The target is a bacterial lipoyl-binding domain-containing protein.

Target sequence: MRHPITYEQTGGEGGDAAVAEWLVKVGDEVSQGQAVVEVDVDKVITEIAAPETGLLVQIDIEVDEPVLPGQVLGYIESEN

Starting antibody Fv, numbered sequentially along each chain: VH: EVKLVESGGGLVKPGGSLKLSCAASGFTFDKYWMSWVRQSPEKRLEWVAEVRPNPGLTYYPDTVTGRFTISRDNAKNILYLEMSSLRSEDTAMYYCTRFVVRQSKGSAEAYWGQGTLVTVSA VL: DILLTQSPASLSASVGETVTITCRASENVENFLAWYQQKQGKSPQLLVYNAANLEEGVPSRFSGSGSDTQFSLKINTLQPEDFGTYYCQHFAGRLWTFGGGTKLEIK

Structure prediction before any mutation:
Amino acid sequence: MRHPITYEQTGGEGGDAAVAEWLVKVGDEVSQGQAVVEVDVDKVITEIAAPETGLLVQIDIEVDEPVLPGQVLGYIESEN
Amino acid sequence: EVKLVESGGGLVKPGGSLKLSCAASGFTFDKYWMSWVRQSPEKRLEWVAEVRPNPGLTYYPDTVTGRFTISRDNAKNILYLEMSSLRSEDTAMYYCTRFVVRQSKGSAEAYWGQGTLVTVSA
Amino acid sequence: DILLTQSPASLSASVGETVTITCRASENVENFLAWYQQKQGKSPQLLVYNAANLEEGVPSRFSGSGSDTQFSLKINTLQPEDFGTYYCQHFAGRLWTFGGGTKLEIK
Repeated sequence: MRHPITYEQTGGEGGDAAVAEWLVKVGDEVSQGQAVVEVDVDKVITEIAAPETGLLVQIDIEVDEPVLPGQVLGYIESEN
Repeated sequence: EVKLVESGGGLVKPGGSLKLSCAASGFTFDKYWMSWVRQSPEKRLEWVAEVRPNPGLTYYPDTVTGRFTISRDNAKNILYLEMSSLRSEDTAMYYCTRFVVRQSKGSAEAYWGQGTLVTVSA
Repeated sequence: DILLTQSPASLSASVGETVTITCRASENVENFLAWYQQKQGKSPQLLVYNAANLEEGVPSRFSGSGSDTQFSLKINTLQPEDFGTYYCQHFAGRLWTFGGGTKLEIK
């Protein structure tokens, strides 16, 4: 089952957000709550955690690409 | 460790131009926002430019917009500030800075160089 | 633009005293406020970020508090090395704003 990794942040005064770093690669196993990607909002860096345990199967937003609130950054696939 | 070294300050006449440099070492330069902050003789601090890590989009306050240009060379780890149409009120110590807050880790990093003095005087 | 108003502009105090410096923002800045110390001839040094978080290596006699538009820096039991100038700074968004500074002098 595929689970989206979503940028839920609505904070700041409308500062620019971008992916700063993916902490894992496509094909890596991840645990629920494990930090998988960092988002930089005008020098304030926030980590986004894996919503479920599983395999990172897709990255949709690469490093340095802009991120909007609610945007899906990638997907984790869980077994069952 | 992290090191920021400014250079290029000096005495210049009103209307003149000057280019500052900041040599950066001890960190992955192309992953950080870089900024210039100046301090007037009256000790007031003013941010005057910043540039994104990559791509290098730039931002300025109204006080210097159109006169100052920040740029970076990620291959050489050098930050620049080109200043034109200089005025007496641009006289200040100019600092190269790196600032970031990491919310999930509960940490902040604030690095300032030693500054380079710019004096604008007839 | 967001304006930061520091008070007092200057303050005289003795070693061992406790002092409080304030910073008022013209708009709600949540907790995106930092405090710096600048000693004569040196660049500013970060003391506090996110209104109340002490930077690594900063003595626990320093504390920050407040949110939104009202912020304070408190220095308990002043030491000789604490004299200098203190600045608040708003750091969220693209624009940085500094307060006008508070000069803390020994008396």

All structures and binding changes described here come from computer predictions, not laboratory measurements.

## Step 1: Replacing polar contacts

The first variant is heavy-chain Asn54Trp/Gln103Phe/Lys105Glu. Asn54 hydrogen-bonds to target Asp64, Gln103 lies against target Val44 and pairs backbones with Ile45, and Lys105 forms salt bridges with target Glu38 and Glu47.

The combination is predicted to diminish binding and is dropped. No reliable pose emerges, but a glutamate facing acidic residues is a plausible liability.

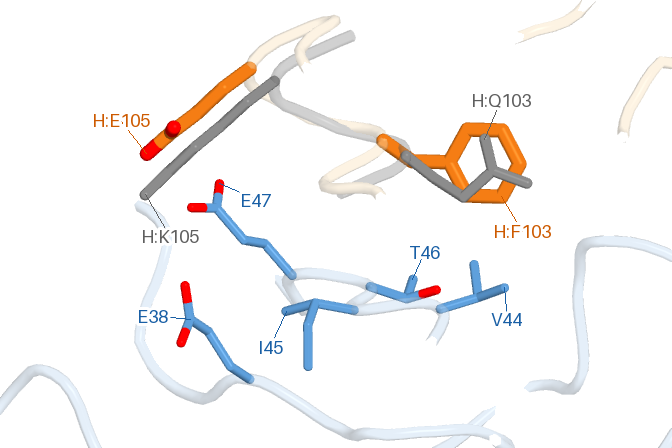
Heavy-chain Gln103Phe/Lys105Glu near target Glu38, Val44 and Glu47, with old side chains gray, new ones orange and target residues blue. Only one of the repeated predictions is pictured each time, with dashes for its possible hydrogen bonds; the description keeps to bonds found in a majority of the models.

## Step 2: Positions 100 and 94

Heavy-chain Val100Tyr is paired with light-chain Arg94Thr. Val100 rests on target Lys43 and Ile45, while Arg94 makes a salt bridge with target Asp16.

This variant scores below the parent sequence and is discarded. Its placement is uncertain, so either the added bulk or the lost charge could be responsible.

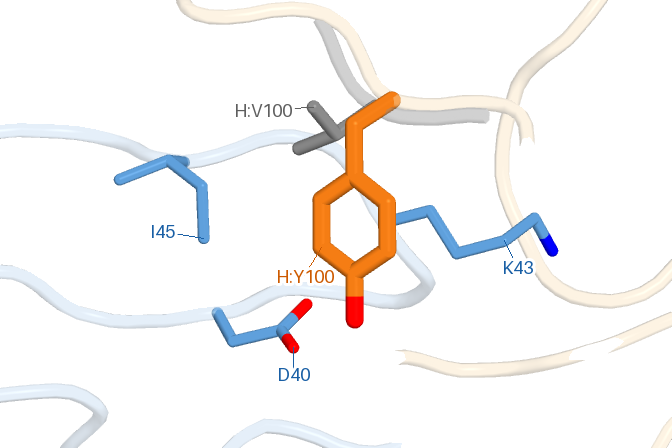
Heavy-chain Val100Tyr beside target Asp40, Lys43 and Ile45.

## Step 3: Around target Lys43

Heavy-chain Trp33Glu/Val101Ile joins light-chain Gly93Arg/Arg94Leu. Trp33 hydrogen-bonds to target Asp40 and covers Asp42 and Lys43. Val101 pairs backbones with target Lys43 and Ile45, Gly93 grazes Asp42 and Lys43, and Arg94 bridges to Asp16.

Affinity is expected to fall, so the parent sequence stays. The complex cannot be modelled confidently, though putting an acid among the target's aspartates probably hurts.

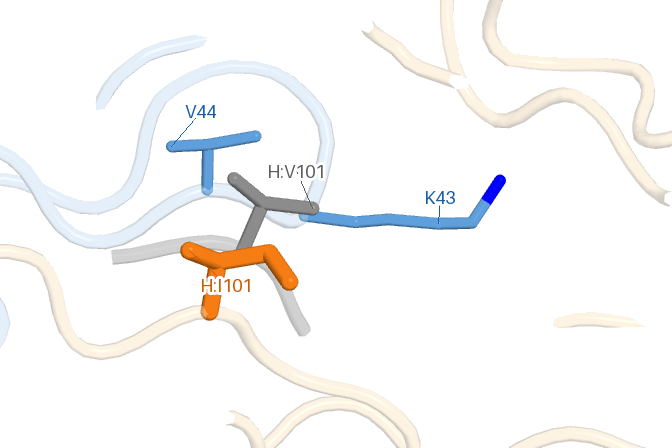
Heavy-chain Val101Ile with target Lys43 and Val44.

## Step 4: Aromatics in CDR-H3

Heavy-chain Val101Tyr/Arg102Phe alters the residue paired with the target's backbone and its neighbor, which leans on target Ile45.

The pair is predicted to boost binding and enters the parent sequence. Tyr101 keeps the backbone hydrogen bonds and adds packing on target Val44, Phe102 rests on Ile45, and heavy-chain Gln103 gains a hydrogen bond to target Thr46. The rings likely suit this hydrophobic strand, though their contributions cannot be separated.

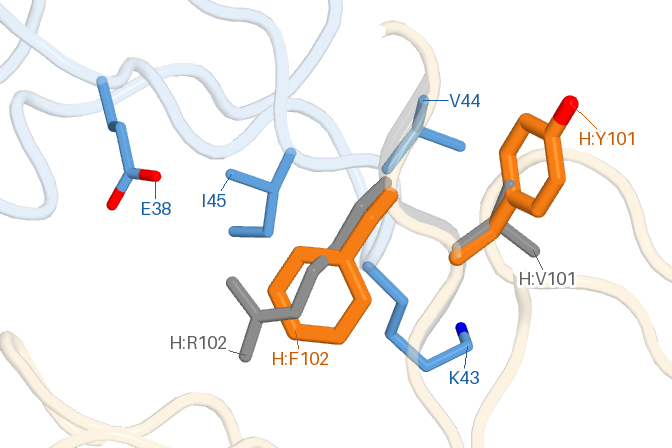
Heavy-chain Val101Tyr/Arg102Phe along target Lys43, Val44 and Ile45.

## Step 5: Exchanging charges

Heavy-chain Arg52Glu accompanies light-chain Gly93Arg. Arg52 only brushes target Asp16 and Ala18, and the Gly93 backbone now hydrogen-bonds to target Lys43.

The variant scores far below the parent sequence and is rejected. With no dependable pose, one can only infer that the acidic target favors a positive charge at 52, or that arginine crowds position 93.

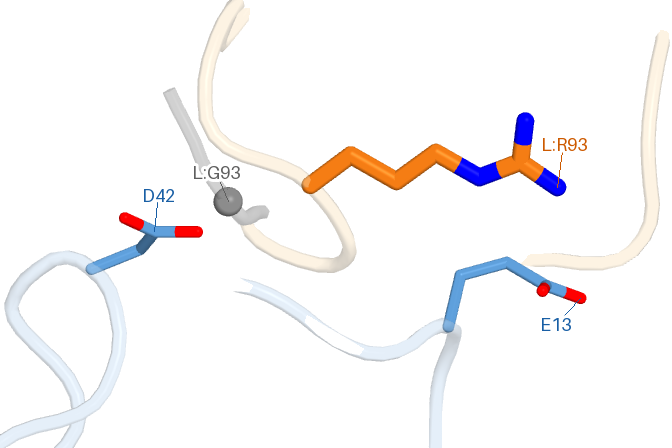
Light-chain Gly93Arg near target Glu13 and Asp42.

## Step 6: Two light contacts

In heavy-chain Pro55Gly/Phe99Thr, the proline being replaced skims target Asp64 and the phenylalanine skims target Lys43.

Predicted binding drops sharply, no convincing pose is found, and the pair is set aside. Such faint contacts do not explain the loss; Phe99 may instead support the shape of CDR-H3.

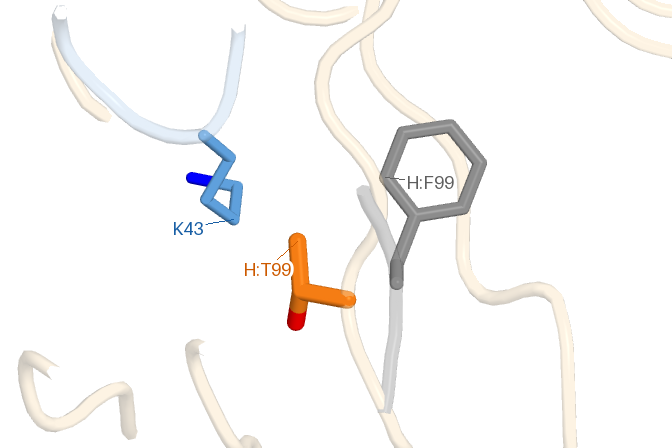
Heavy-chain Phe99Thr near target Lys43, with the variant laid onto the earlier design's pose.

## Step 7: Along the target strand

Heavy-chain Tyr101Phe/Ser104Tyr is combined with light-chain Gly93Arg. Tyr101 pairs with the target backbone and touches Val44, Ser104 sits against target Glu47, and Gly93 bonds to target Lys43.

These mutations are expected to reduce affinity and are not kept. Phe101 preserves the old contacts, while Tyr104 hydrogen-bonds to target Glu38 and spreads over Ile45 through Glu47. However, the hydrogen bonds from positions 93 and 103 to target Lys43 and Thr46 disappear. Light-chain Arg94 gains a backbone bond to target Asp42, but heavy-chain Glu50 comes close to that same acid. The costs apparently outweigh the extra packing.

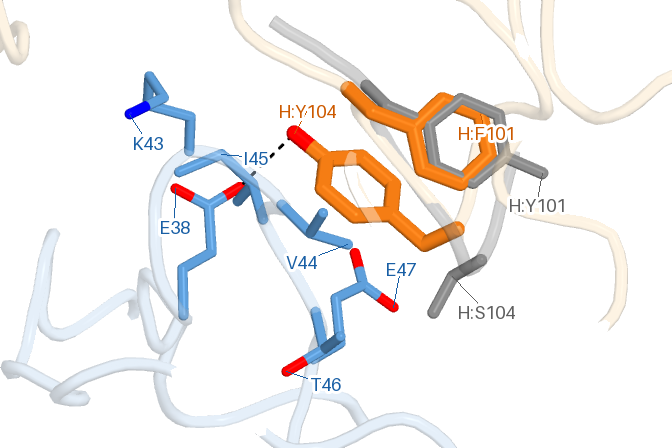
Heavy-chain Tyr101Phe/Ser104Tyr with target Glu38 and Lys43 through Glu47.

## Step 8: Positions 57 and 100

Next comes heavy-chain Leu57Ser/Val100Tyr. Leu57 hardly reaches target Asp16, and Val100 contacts target Ile45.

The variant scores above the parent sequence and replaces it. Ser57 makes no lasting contact, but Tyr100 packs on target Asp40, Lys43 and Ile45 and hydrogen-bonds to Asp40. Heavy-chain Trp33 also meets target Asp16, while Glu50 nears Asp42. A ring tipped with a hydroxyl seems suited to this mixed pocket, suggesting that step 2 suffered from losing Arg94 or from its different CDR-H3.

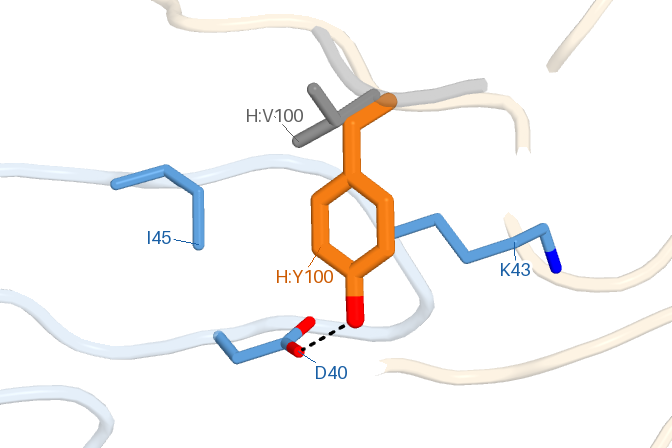
Heavy-chain Val100Tyr among target Asp40, Lys43 and Ile45.

## Step 9: Positions 33 and 94

Heavy-chain Trp33Tyr is tried with light-chain Arg94Thr. Trp33 covers target Asp16, Asp42 and Lys43. Arg94 has its salt bridge to Asp16 and its backbone bond to Asp42.

Together they are predicted to diminish binding, leaving the parent sequence unchanged. Tyr33 trades Asp16 for Asp40, and Thr94 retains only the backbone bond. Losing the salt bridge is the likely cost.

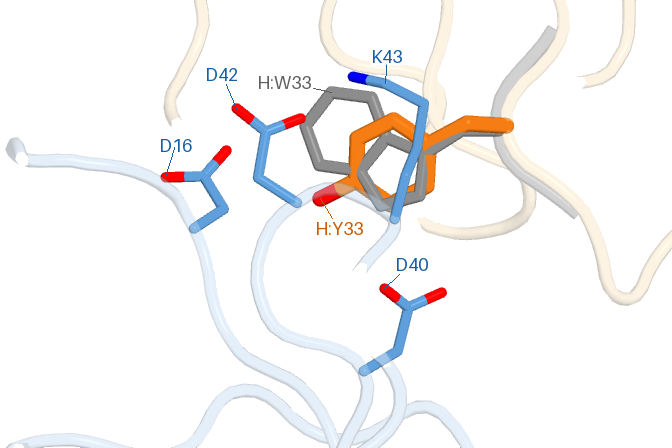
Heavy-chain Trp33Tyr with target Asp16, Asp40, Asp42 and Lys43.

## Step 10: Mutations across three loops

Heavy-chain Asp30Ser/Trp33Tyr/Ser104Gly comes with light-chain Gly93Leu. Asp30 has no persistent contact, Trp33 sits as before, Ser104 hydrogen-bonds to target Glu47, and Gly93 grazes target Asp42 and Lys43.

This set is expected to enhance affinity and is carried forward. Tyr33 packs as in step 9, which points again to Arg94Thr as the problem there. Ser30 stays clear of the target, and Gly104 and Leu93 only brush it. The contacts do not explain the gain, although removing an acid may help against so acidic a partner.

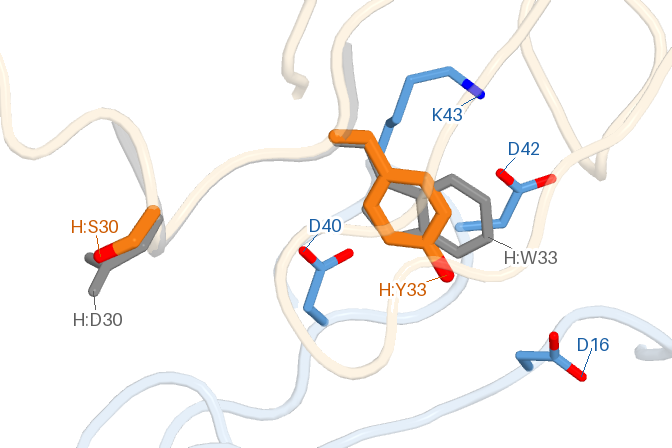
Heavy-chain Asp30Ser/Trp33Tyr, shown with target Asp16, Asp40, Asp42 and Lys43.

## Step 11: Both arginines

Heavy-chain Arg52Phe/Gln103Ser is joined by light-chain Leu93Ser/Arg94Leu. Arg52 lies against target Asp16, and Gln103 engages target Val44, Ile45 and Thr46. Leu93 skims target Gly12 and Asp42, while Arg94 holds Asp16 and Asp42.

The result scores far below the parent sequence and is abandoned. No trustworthy pose remains, plausibly because both positive charges beside Asp16 are gone, along with the glutamine side chain.

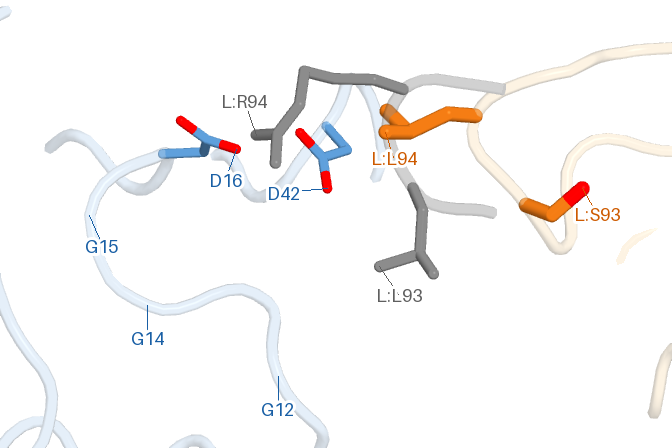
Light-chain Leu93Ser/Arg94Leu near target Gly12, Asp16 and Asp42.

## Step 12: Moving glycines

Heavy-chain Pro55Gly/Gly106Asn is paired with the light-chain reversion Leu93Gly. Neither heavy-chain residue contacts the target consistently, and Leu93 does so only faintly.

The changes are predicted to boost binding and are adopted. Gly55 and Asn106 remain off the target, and Gly93 just reaches target Asp42 and Lys43. Contacts offer no explanation, so loop conformation may matter. Since Pro55Gly is tolerated here, Phe99Thr becomes the stronger suspect in step 6.

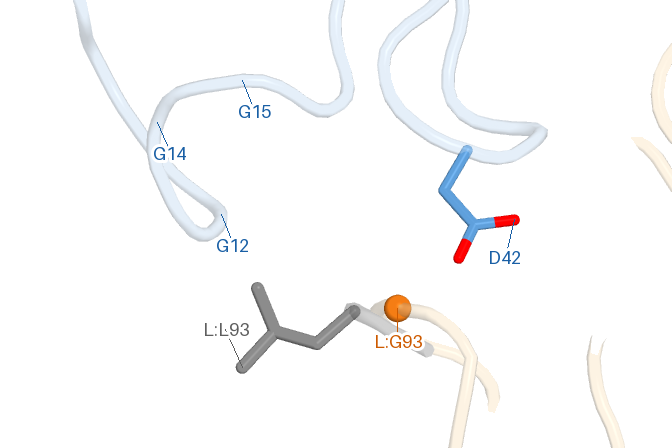
Light-chain Leu93Gly near target Gly12 and Asp42.

## Step 13: CDR-H2 and CDR-H3

The variant is heavy-chain Arg52Asn/Tyr100Phe/Gly104Lys/Lys105Tyr. Arg52 brushes target Asp16 and Ala18, and Tyr100 fills its pocket, bonded to target Asp40. Gly104 skims target Ile45 and Glu47, while Lys105 no longer has a stable contact.

A large reduction in affinity is expected, so the parent sequence stands. The pose is unresolved, but losing the Tyr100 hydroxyl or, once more, the Arg52 charge could contribute.

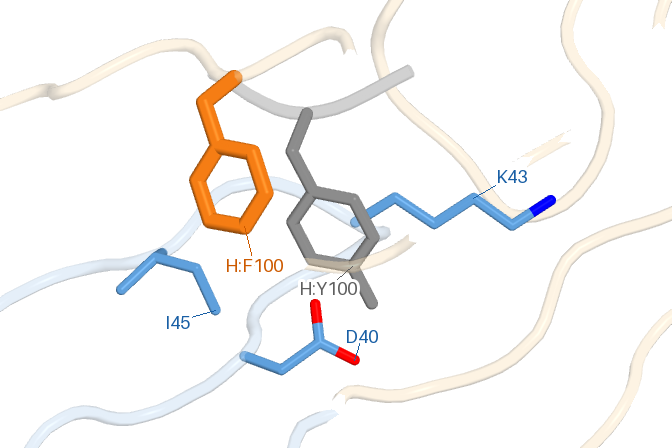
Heavy-chain Tyr100Phe beside target Asp40, Lys43 and Ile45.

## Step 14: Positions 50 and 102

Heavy-chain Glu50Tyr/Phe102Lys replaces a glutamate that forms a salt bridge with target Lys43, despite lying near Asp42, and a ring resting on target Ile45.

It scores far below the parent sequence, gives no reliable pose and is dropped. Because position 102 began as a similarly charged arginine, the lost salt bridge seems the likelier cause.

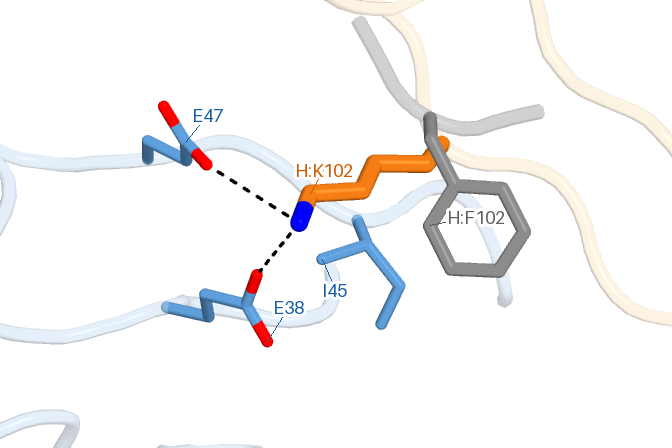
Heavy-chain Phe102Lys near target Glu38, Ile45 and Glu47.

## Step 15: Facing the target's loop

Heavy-chain Tyr33Phe/Glu50Arg is combined with light-chain Gly93Asn. Tyr33 covers target Asp40, Asp42 and Lys43, Glu50 pairs with Lys43, and Gly93 lightly touches the same loop.

This is predicted to diminish binding greatly and is rejected. No pose is dependable, but arginine would plausibly turn the attraction to Lys43 into repulsion.

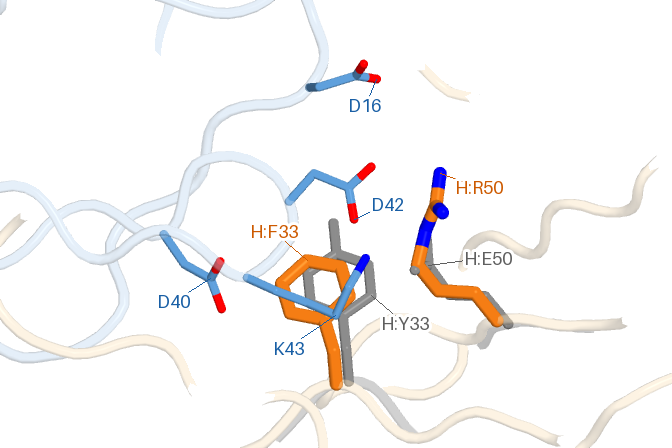
Heavy-chain Tyr33Phe/Glu50Arg near target Asp40, Asp42 and Lys43, with the variant laid onto the earlier design's pose.

## The resulting design

The best design comes from step 12 and scores far above the start, with a confidently predicted interface. It carries heavy-chain Asp30Ser/Trp33Tyr/Pro55Gly/Leu57Ser/Val100Tyr/Val101Tyr/Arg102Phe/Ser104Gly/Gly106Asn and the original light chain.

Final sequence: VH: EVKLVESGGGLVKPGGSLKLSCAASGFTFSKYYMSWVRQSPEKRLEWVAEVRPNGGSTYYPDTVTGRFTISRDNAKNILYLEMSSLRSEDTAMYYCTRFYYFQGKNSAEAYWGQGTLVTVSA VL: DILLTQSPASLSASVGETVTITCRASENVENFLAWYQQKQGKSPQLLVYNAANLEEGVPSRFSGSGSDTQFSLKINTLQPEDFGTYYCQHFAGRLWTFGGGTKLEIK

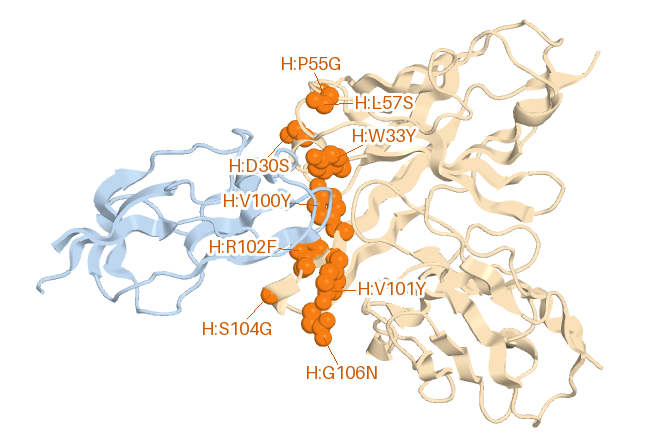
The whole final complex, with the target pale blue, the binder pale orange and side chains that differ from the start as orange spheres.

The predictions favor a CDR-H3 that pairs backbones with target Lys43 and Ile45 through heavy-chain positions 101 and 103. Aromatics suit 100 through 102, with Tyr100 bonding to target Asp40, and Gln103 reaches target Thr46. Heavy-chain Tyr33 and light-chain Trp96 pack around target Lys43.

They also favor matched charges: heavy-chain Glu50 for target Lys43, light-chain Arg94 for target Asp16 and Asp42, and the untested heavy-chain Lys31 for target Glu21. Although no mutation is tried alone, every variant replacing heavy-chain Glu50, Arg52 or Phe99, or light-chain Arg94, scores lower. Those substitutions are best avoided, as are arginine at light-chain 93 and new acids facing the target's acidic patches.